The target is F8O02_04665, a UPF0102 family protein from Actinomycetes.

Target sequence: MTTTDTTTSQPPAAASPPPDPTTSRAGGPRVALGPRGEEHAAHWLRDIGYEILDRNWRSGREGEIDIIARDGDCLVFVEVKTRAGTRHGTPFEAIDDRKRRRLRRLIGRWLQQRETAWPGPVRLDAIGVRLLTDGLVIEHRRGV

The starting design, a 74-residue minibinder: MKIEDLKNKPATPEEFQKYLKKLAAQKNVKAIIIDNETGTVNVNVERKVGGGSITDVYFLYLDKKGIIRLWKLQ

Here is the predicted structure of the unmutated complex.
């Protein structure tokens, strides 16, 4: 299932330059592309009703899960891919097989580390964030 | 054996390993990935649908109380 929504929502940053309403930025001008996109993705998820449980969760050398959230009774692990720029032929870039396998291992680790087994279903989502000079585009795909 | 029947099933570590071996012998089980650091297990199960197939992904581990915990990735 593919869910695509274009919405811009950003709290003011504490960085030196003030946020521009048409070029929303998280954390100000010194923030690298990835963390800016993750902040936008988190805001989008909250706006559509998800509860954020954790961000940038790491386990060993496997890497990290960008966002862990609840969509009602469903535990949702979210991979965020951020890009600057312009239109390409495919607006959303799918998670490659190696990254997908790594994410699934991390999900298993997160589930195992709970004091009480998670009682509901589990899902993996992907969010693509394109940072434009005058805005942004968010593409949210549920169940990838 | 249906992998979903393992959910919340009591098992010793030896019984859990036997279940994993039974799963590994099934033709529709395409992969079992064991994370030795945590003891978590991912199992890929293929099922036929219409003109193709779908891979279902399951997460399993044996908890400290000897209960198999299991989720199917939606």
């Amino acid at each position: 299932m593919t869910t695509t929504d274009t919405t811009t929502s950003q709290p003011p940053a504490a960085a030196s330059p003030p946020p521009d309403p048409t070029t929303s930025r998280a954390g100000g001008p010194r923030v690298a592309l990835g963390p800016r996109g993750e902040e936008h993705a988190a805001h989008w998820l909250r706006d559509i009703g998800y509860e954020i449980l954790d961000r940038n969760w790491r386990s060993g050398r496997e890497g990290e899960i960008d966002i862990i959230a609840r969509d009602g009774d469903c535990l949702v692990f979210v991979e965020v891919k951020t890009r600057a720029g312009t239109r390409h032929g495919t607006p959303f870039e799918a998670i490659d097989d190696r990254k997908r396998r790594r994410l699934r291992r991390l999900i298993g680790r997160w589930l195992q580390q709970r004091e009480t087994a998670w009682p509901g279903p589990v899902r993996l989502d992907a969010i693509g964030v394109r940072l434009l000079t005058d805005g942004l585009v968010i593409e949210h795909r549920r169940g990838v | 054996m249906k992998i979903e029947d393992l959910k919340n099933k009591p098992a010793t570590p030896e019984e859990f390993q036997k279940y994993l071996k039974k799963l590994a012998a099934q033709k529709n089980v395409k992969a079992i990935i064991i994370d030795n650091e945590t003891g978590t297990v991912n199992v890929n199960v293929e099922r036929k649908v219409g003109g193709g197939s779908i891979t279902d992904v399951y997460f399993l581990y044996l908890d400290k109380k000897g209960i198999i915990r299991l989720w199917k990735l939606q």

The site on the target comprises a helical stretch from Arg101 to Gln112, a loop from Ala117 to Pro121, a strand from Val122 to Leu124, and Gly143 in another loop. Structures and outcomes alike are computed rather than measured, with changes in binding reflecting how each variant's modelled interface is judged. Every variant makes one replacement in the baseline, the best design so far, which at first is the starting design.

Problem: What happens when E37R replaces a glutamate in a binder loop with arginine?

Solution: The variant is a far poorer predicted binder. Glu37 forms a salt bridge with the target's Arg109, whereas with Arg37 the binder cannot be placed reliably. Attraction has probably turned into repulsion between positive charges.

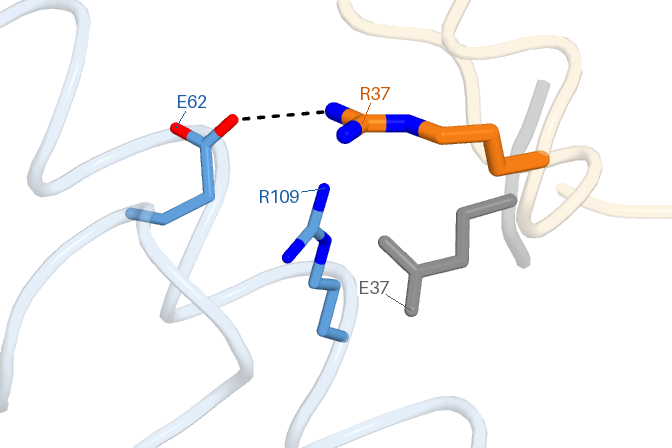
E37R is shown with the old side chain in gray, the new one in orange, and target residues Glu62 and Arg109 in blue. These views use one predicted model apiece and draw its polar contacts as dashes; a bond that most other predictions lack is treated as absent in the text.

Problem: How does W71F, a smaller aromatic ring on the binder's fourth strand, fare?

Solution: Predicted binding is about the same, so the baseline stays. Trp71 lies against the target's Leu111, Ala117, Trp118 and Val122 and hydrogen-bonds to the Trp118 backbone. Phenylalanine loses that bond and the Ala117 contact, while the binder's Thr38 gains a backbone hydrogen bond to the target's Gln112. The retained packing and new bond may offset the losses.

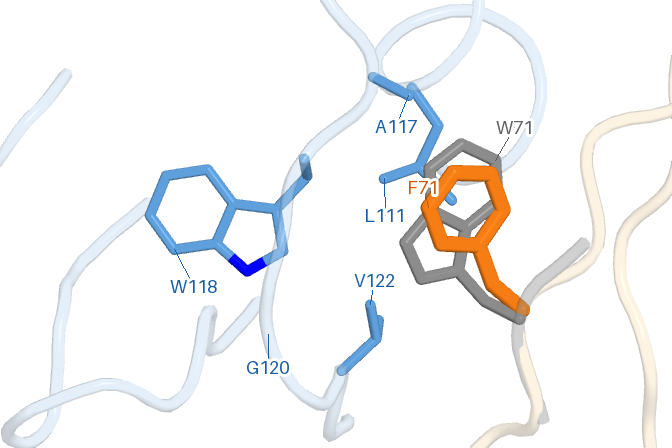
W71F is shown with target residues Leu111, Ala117, Trp118 and Val122.

Problem: What does L73A do in the loop at the binder's C-terminal end?

Solution: It is predicted to impair binding greatly. Leu73 rests on the target's Val122 and Arg123, and the alanine variant has no dependable bound arrangement. A lone methyl group probably covers too little of that strand.

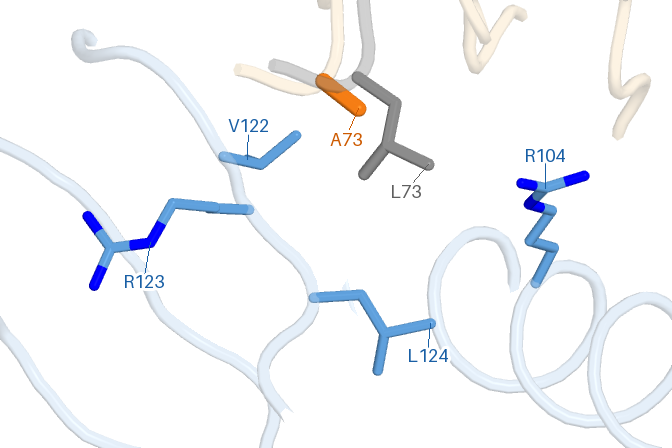
L73A is shown with target residues Val122, Arg123 and Leu124.

Problem: What about L73I, which puts an isomer of leucine in the same place?

Solution: This too is a much poorer predicted binder, and its placement is uncertain. Isoleucine matches leucine in size but branches nearer the backbone, so the fit against the target's Val122 and Arg123 seems to depend on shape as well as hydrophobicity.

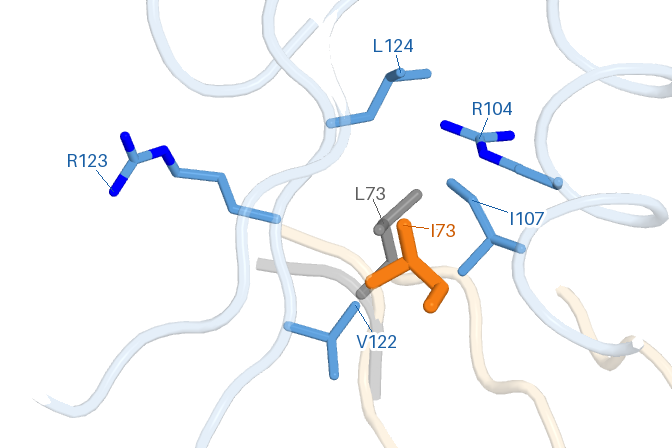
L73I is shown with target residues Ile107, Val122, Arg123 and Leu124.

Problem: What follows from K21D, a charge reversal in the binder's first helix?

Solution: The replacement is predicted to impair binding. Lys21 has no lasting contact with the target, yet the aspartate variant lacks a reliable docking position. The contacts do not explain this.

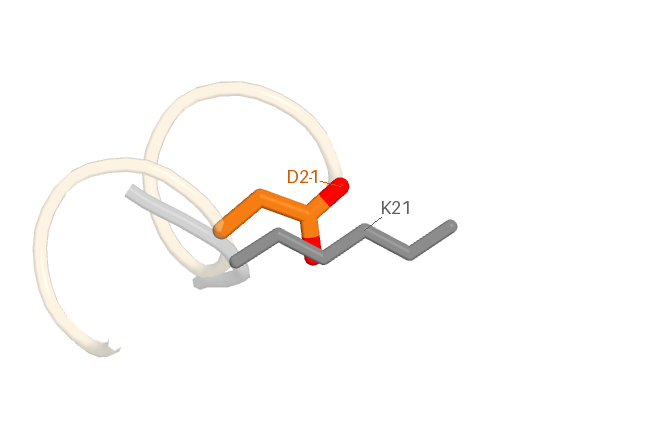
K21D is shown with no target residue near enough to draw.

Problem: How does N42Y, on the binder's second strand, compare with the baseline?

Solution: Predicted binding falls sharply. Asn42 touches the target's Arg104 and hydrogen-bonds to its backbone, while tyrosine yields no trustworthy complex. The ring may be too bulky so close to the helix.

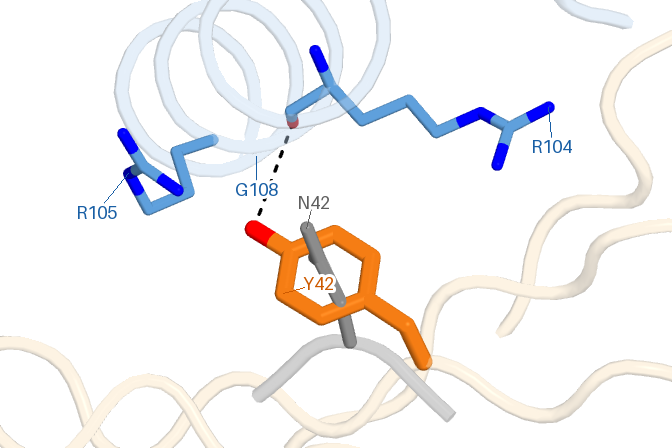
N42Y is shown with target residues Arg104, Arg105 and Gly108.

Problem: What is the effect of D35E, which lengthens an acidic side chain on the binder's first strand?

Solution: The result is a poorer predicted binder. Asp35 makes a salt bridge with the target's Arg109, but with glutamate the binding arrangement is unresolved. Since the charge is unchanged, reach and geometry probably matter.

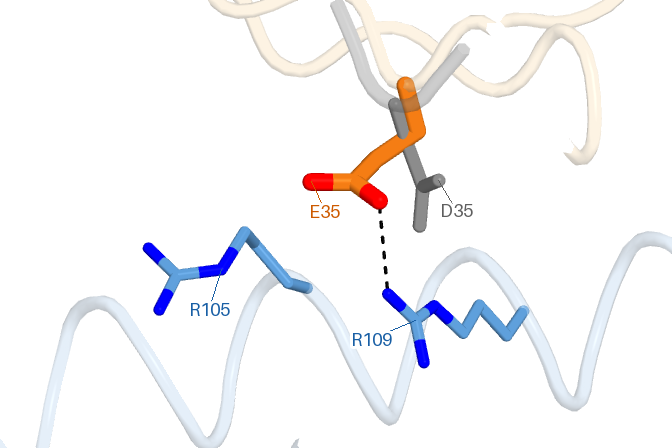
D35E is shown with target residues Arg105 and Arg109.

Problem: What if D35W puts a large aromatic group there?

Solution: This is also predicted to impair binding. Tryptophan cannot form aspartate's salt bridge to the target's Arg109, and no clear placement emerges. Lost charge and added bulk may both contribute.

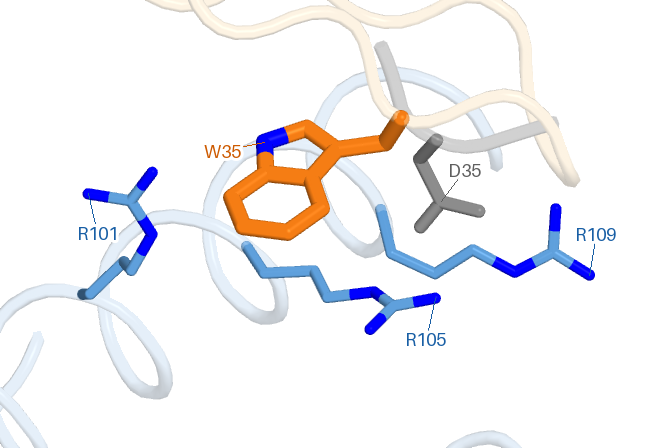
D35W is shown with target residues Arg101, Arg105 and Arg109.

Problem: What does N36P do in the loop after the binder's first strand?

Solution: It is predicted to improve binding and enters the baseline. Neither asparagine nor proline steadily touches the target. Elsewhere, the binder's Thr38 gains a backbone hydrogen bond to the target's Gln112, and its Asn42 loses the bond to the target's Arg104 backbone. Proline restricts backbone motion, so it may hold the loop in a suitable shape.

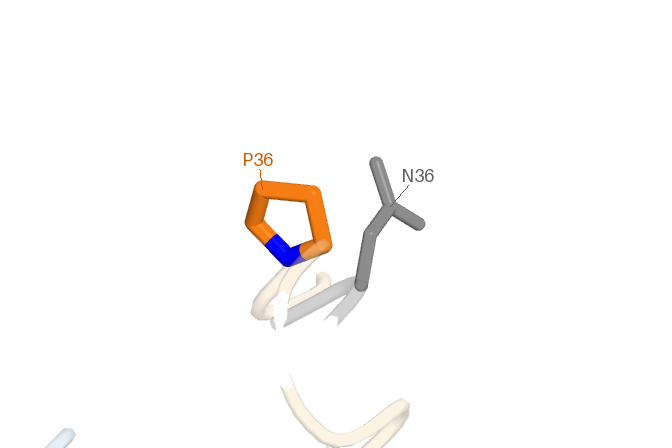
N36P is shown with no target residue near enough to draw.

Problem: How does T40W, on the binder's second strand, turn out?

Solution: The variant is a far poorer predicted binder. Thr40 sits against the target's Gly108 and Gln112, and tryptophan leaves the docking in doubt. Glycine lets a partner come very close to a helix, probably too close to accommodate such a large ring.

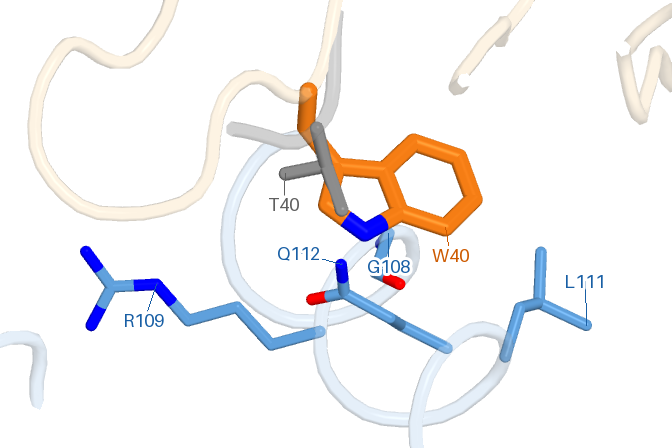
T40W is shown with target residues Gly108, Arg109, Leu111 and Gln112.

Problem: What comes of F59T, on the binder's third strand?

Solution: A large loss of binding is predicted. Phe59 presses against the target's Arg104, Ile107 and Leu111, whereas the threonine variant finds no convincing position. A small polar side chain likely leaves this largely hydrophobic patch unfilled.

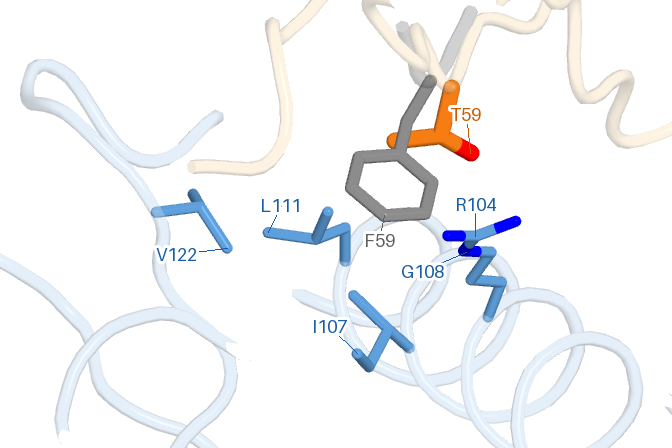
F59T is shown with target residues Arg104, Ile107 and Leu111.

Problem: What happens when T40V exchanges a hydroxyl for a methyl on the binder's second strand?

Solution: The variant is a better predicted binder and becomes the baseline. Valine keeps threonine's contacts with the target's Gly108 and Gln112, although the binder's Asn42 no longer touches the target's Arg104. Taken with T40W, this suggests a tight space that suits a small nonpolar group.

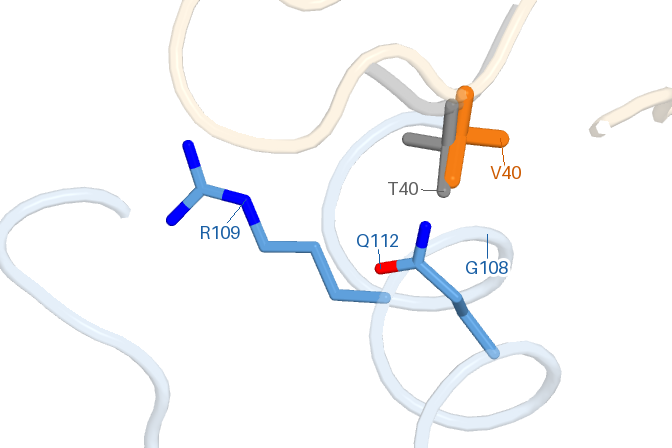
T40V is shown with target residues Gly108, Arg109 and Gln112.

Problem: How does E37D, a shorter acid in the binder's loop, fare?

Solution: Predicted binding is essentially unchanged, and the baseline keeps Glu37. Either acid forms the salt bridge with the target's Arg109. Alongside E37R, this suggests that charge matters more than length here.

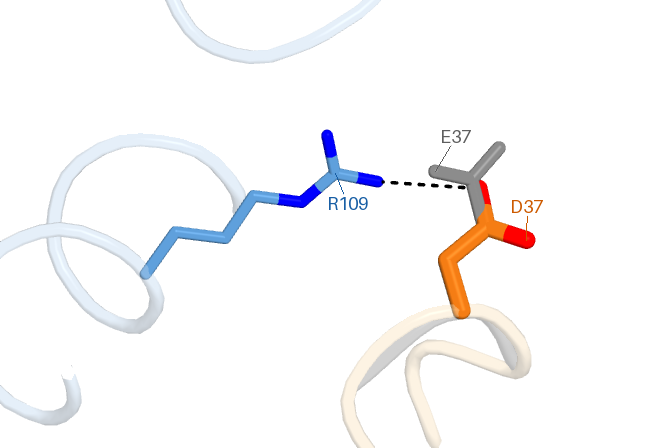
E37D is shown with target residue Arg109.

Problem: What is the effect of D35K on the binder's first strand?

Solution: It is predicted to impair binding severely. In the baseline, Asp35 leans on the target's Arg105 and pairs with Arg109. Lysine makes no consistent target contact, and the binder docks differently, plausibly because those arginines repel it.

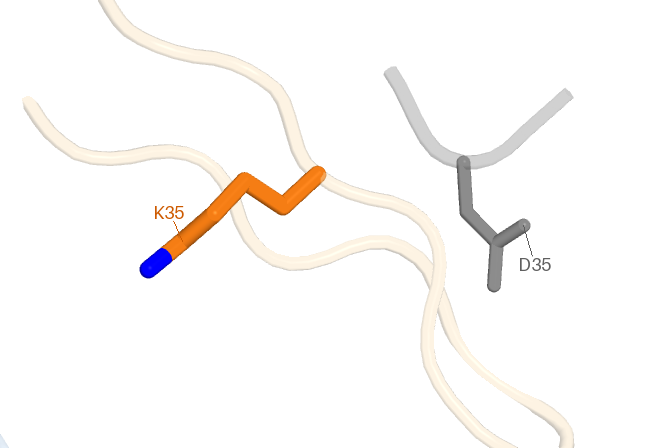
D35K is shown with the old binder laid onto the new pose and no target residue near enough to draw.

Problem: What does I33D, a change from hydrophobic to acidic on the same strand, do?

Solution: It gives a far better predicted binder and is carried forward. Ile33 has no stable contact with the target, but Asp33 forms a salt bridge with the target's Arg105. The binder's Asn42 also regains contact with the target's Arg104. The new charge pair is the likely source of the gain.

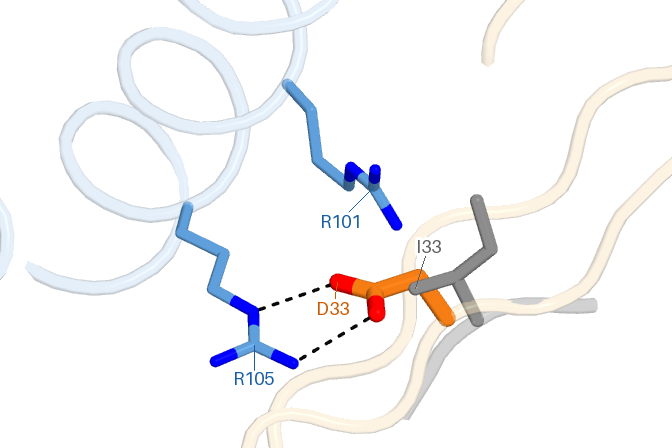
I33D is shown with target residues Arg101 and Arg105.

Problem: With Asp33 in the binder, how does the nearby D35Y compare?

Solution: Predicted binding drops steeply. Tyrosine still touches the target's Arg105 but loses the salt bridge to Arg109. The binder's Asp33 also loses its bridge to Arg105, and its Asn42 parts from Arg104. All the replacements at position 35 point to a preference for a short acid, which may also help align its neighbors.

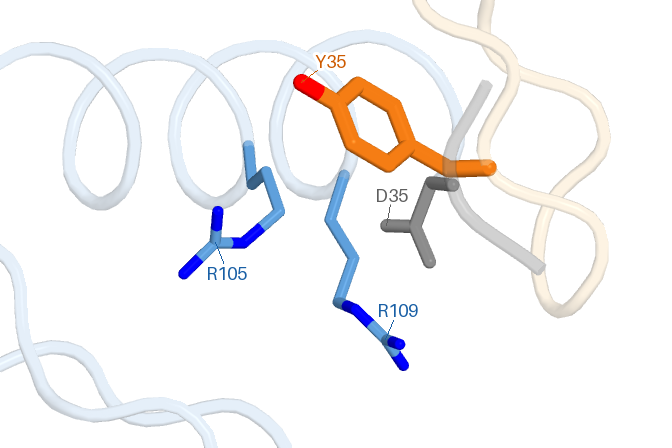
D35Y is shown with target residues Arg105 and Arg109.

Problem: What follows when N42Q lengthens the amide on the binder's second strand?

Solution: Predicted binding holds about level, so Asn42 stays. Both amides touch the target's Arg104, though the binder's Thr38 loses its backbone hydrogen bond to the target's Gln112. The position appears to accept a flexible amide more readily than tyrosine's ring.

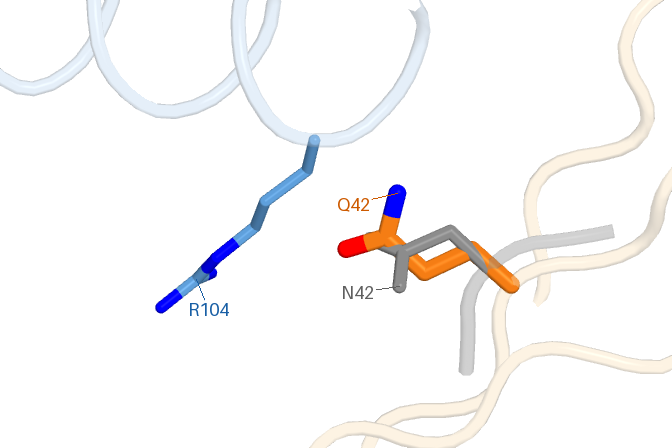
N42Q is shown with target residue Arg104.

The best design combines I33D, N36P and T40V. It is a far better predicted binder than the start, and its interface is modelled with confidence.

Final sequence: MKIEDLKNKPATPEEFQKYLKKLAAQKNVKAIDIDPETGVVNVNVERKVGGGSITDVYFLYLDKKGIIRLWKLQ

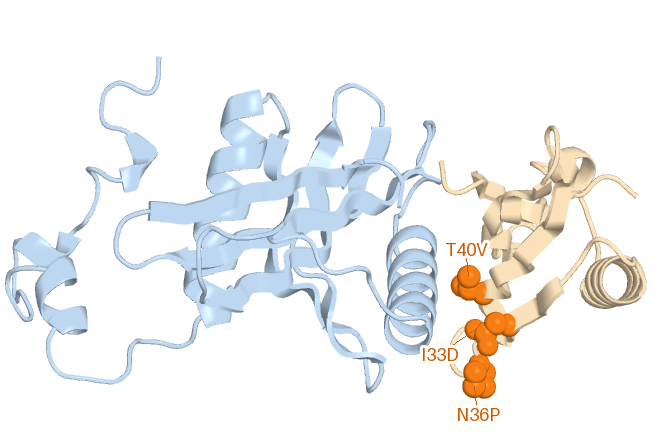
The final complex is shown with the target in pale blue, the binder in pale orange, and side chains that differ from the start as orange spheres.

Against this target, the predictions favor acidic binder residues facing the helix's arginines: Asp33 for Arg105, and Asp35 plus either acid at position 37 for Arg109. Proline is favored at position 36, perhaps because it shapes the loop between them.

They also favor closely fitted packing. On the binder, this means a small nonpolar Val40 over the target's Gly108, an amide at 42 beside Arg104, Phe59 on Ile107 and Leu111, tryptophan or phenylalanine at 71 near Trp118, and Leu73 along Val122 to Leu124. The binder's Gln74, never varied, adds a backbone hydrogen bond to that target strand.

The binder changes they argue against are positive charge at 35 or 37, larger side chains at 35, bulky rings at 40 or 42, a small polar residue at 59, trimming or rebranching Leu73, and aspartate at 21.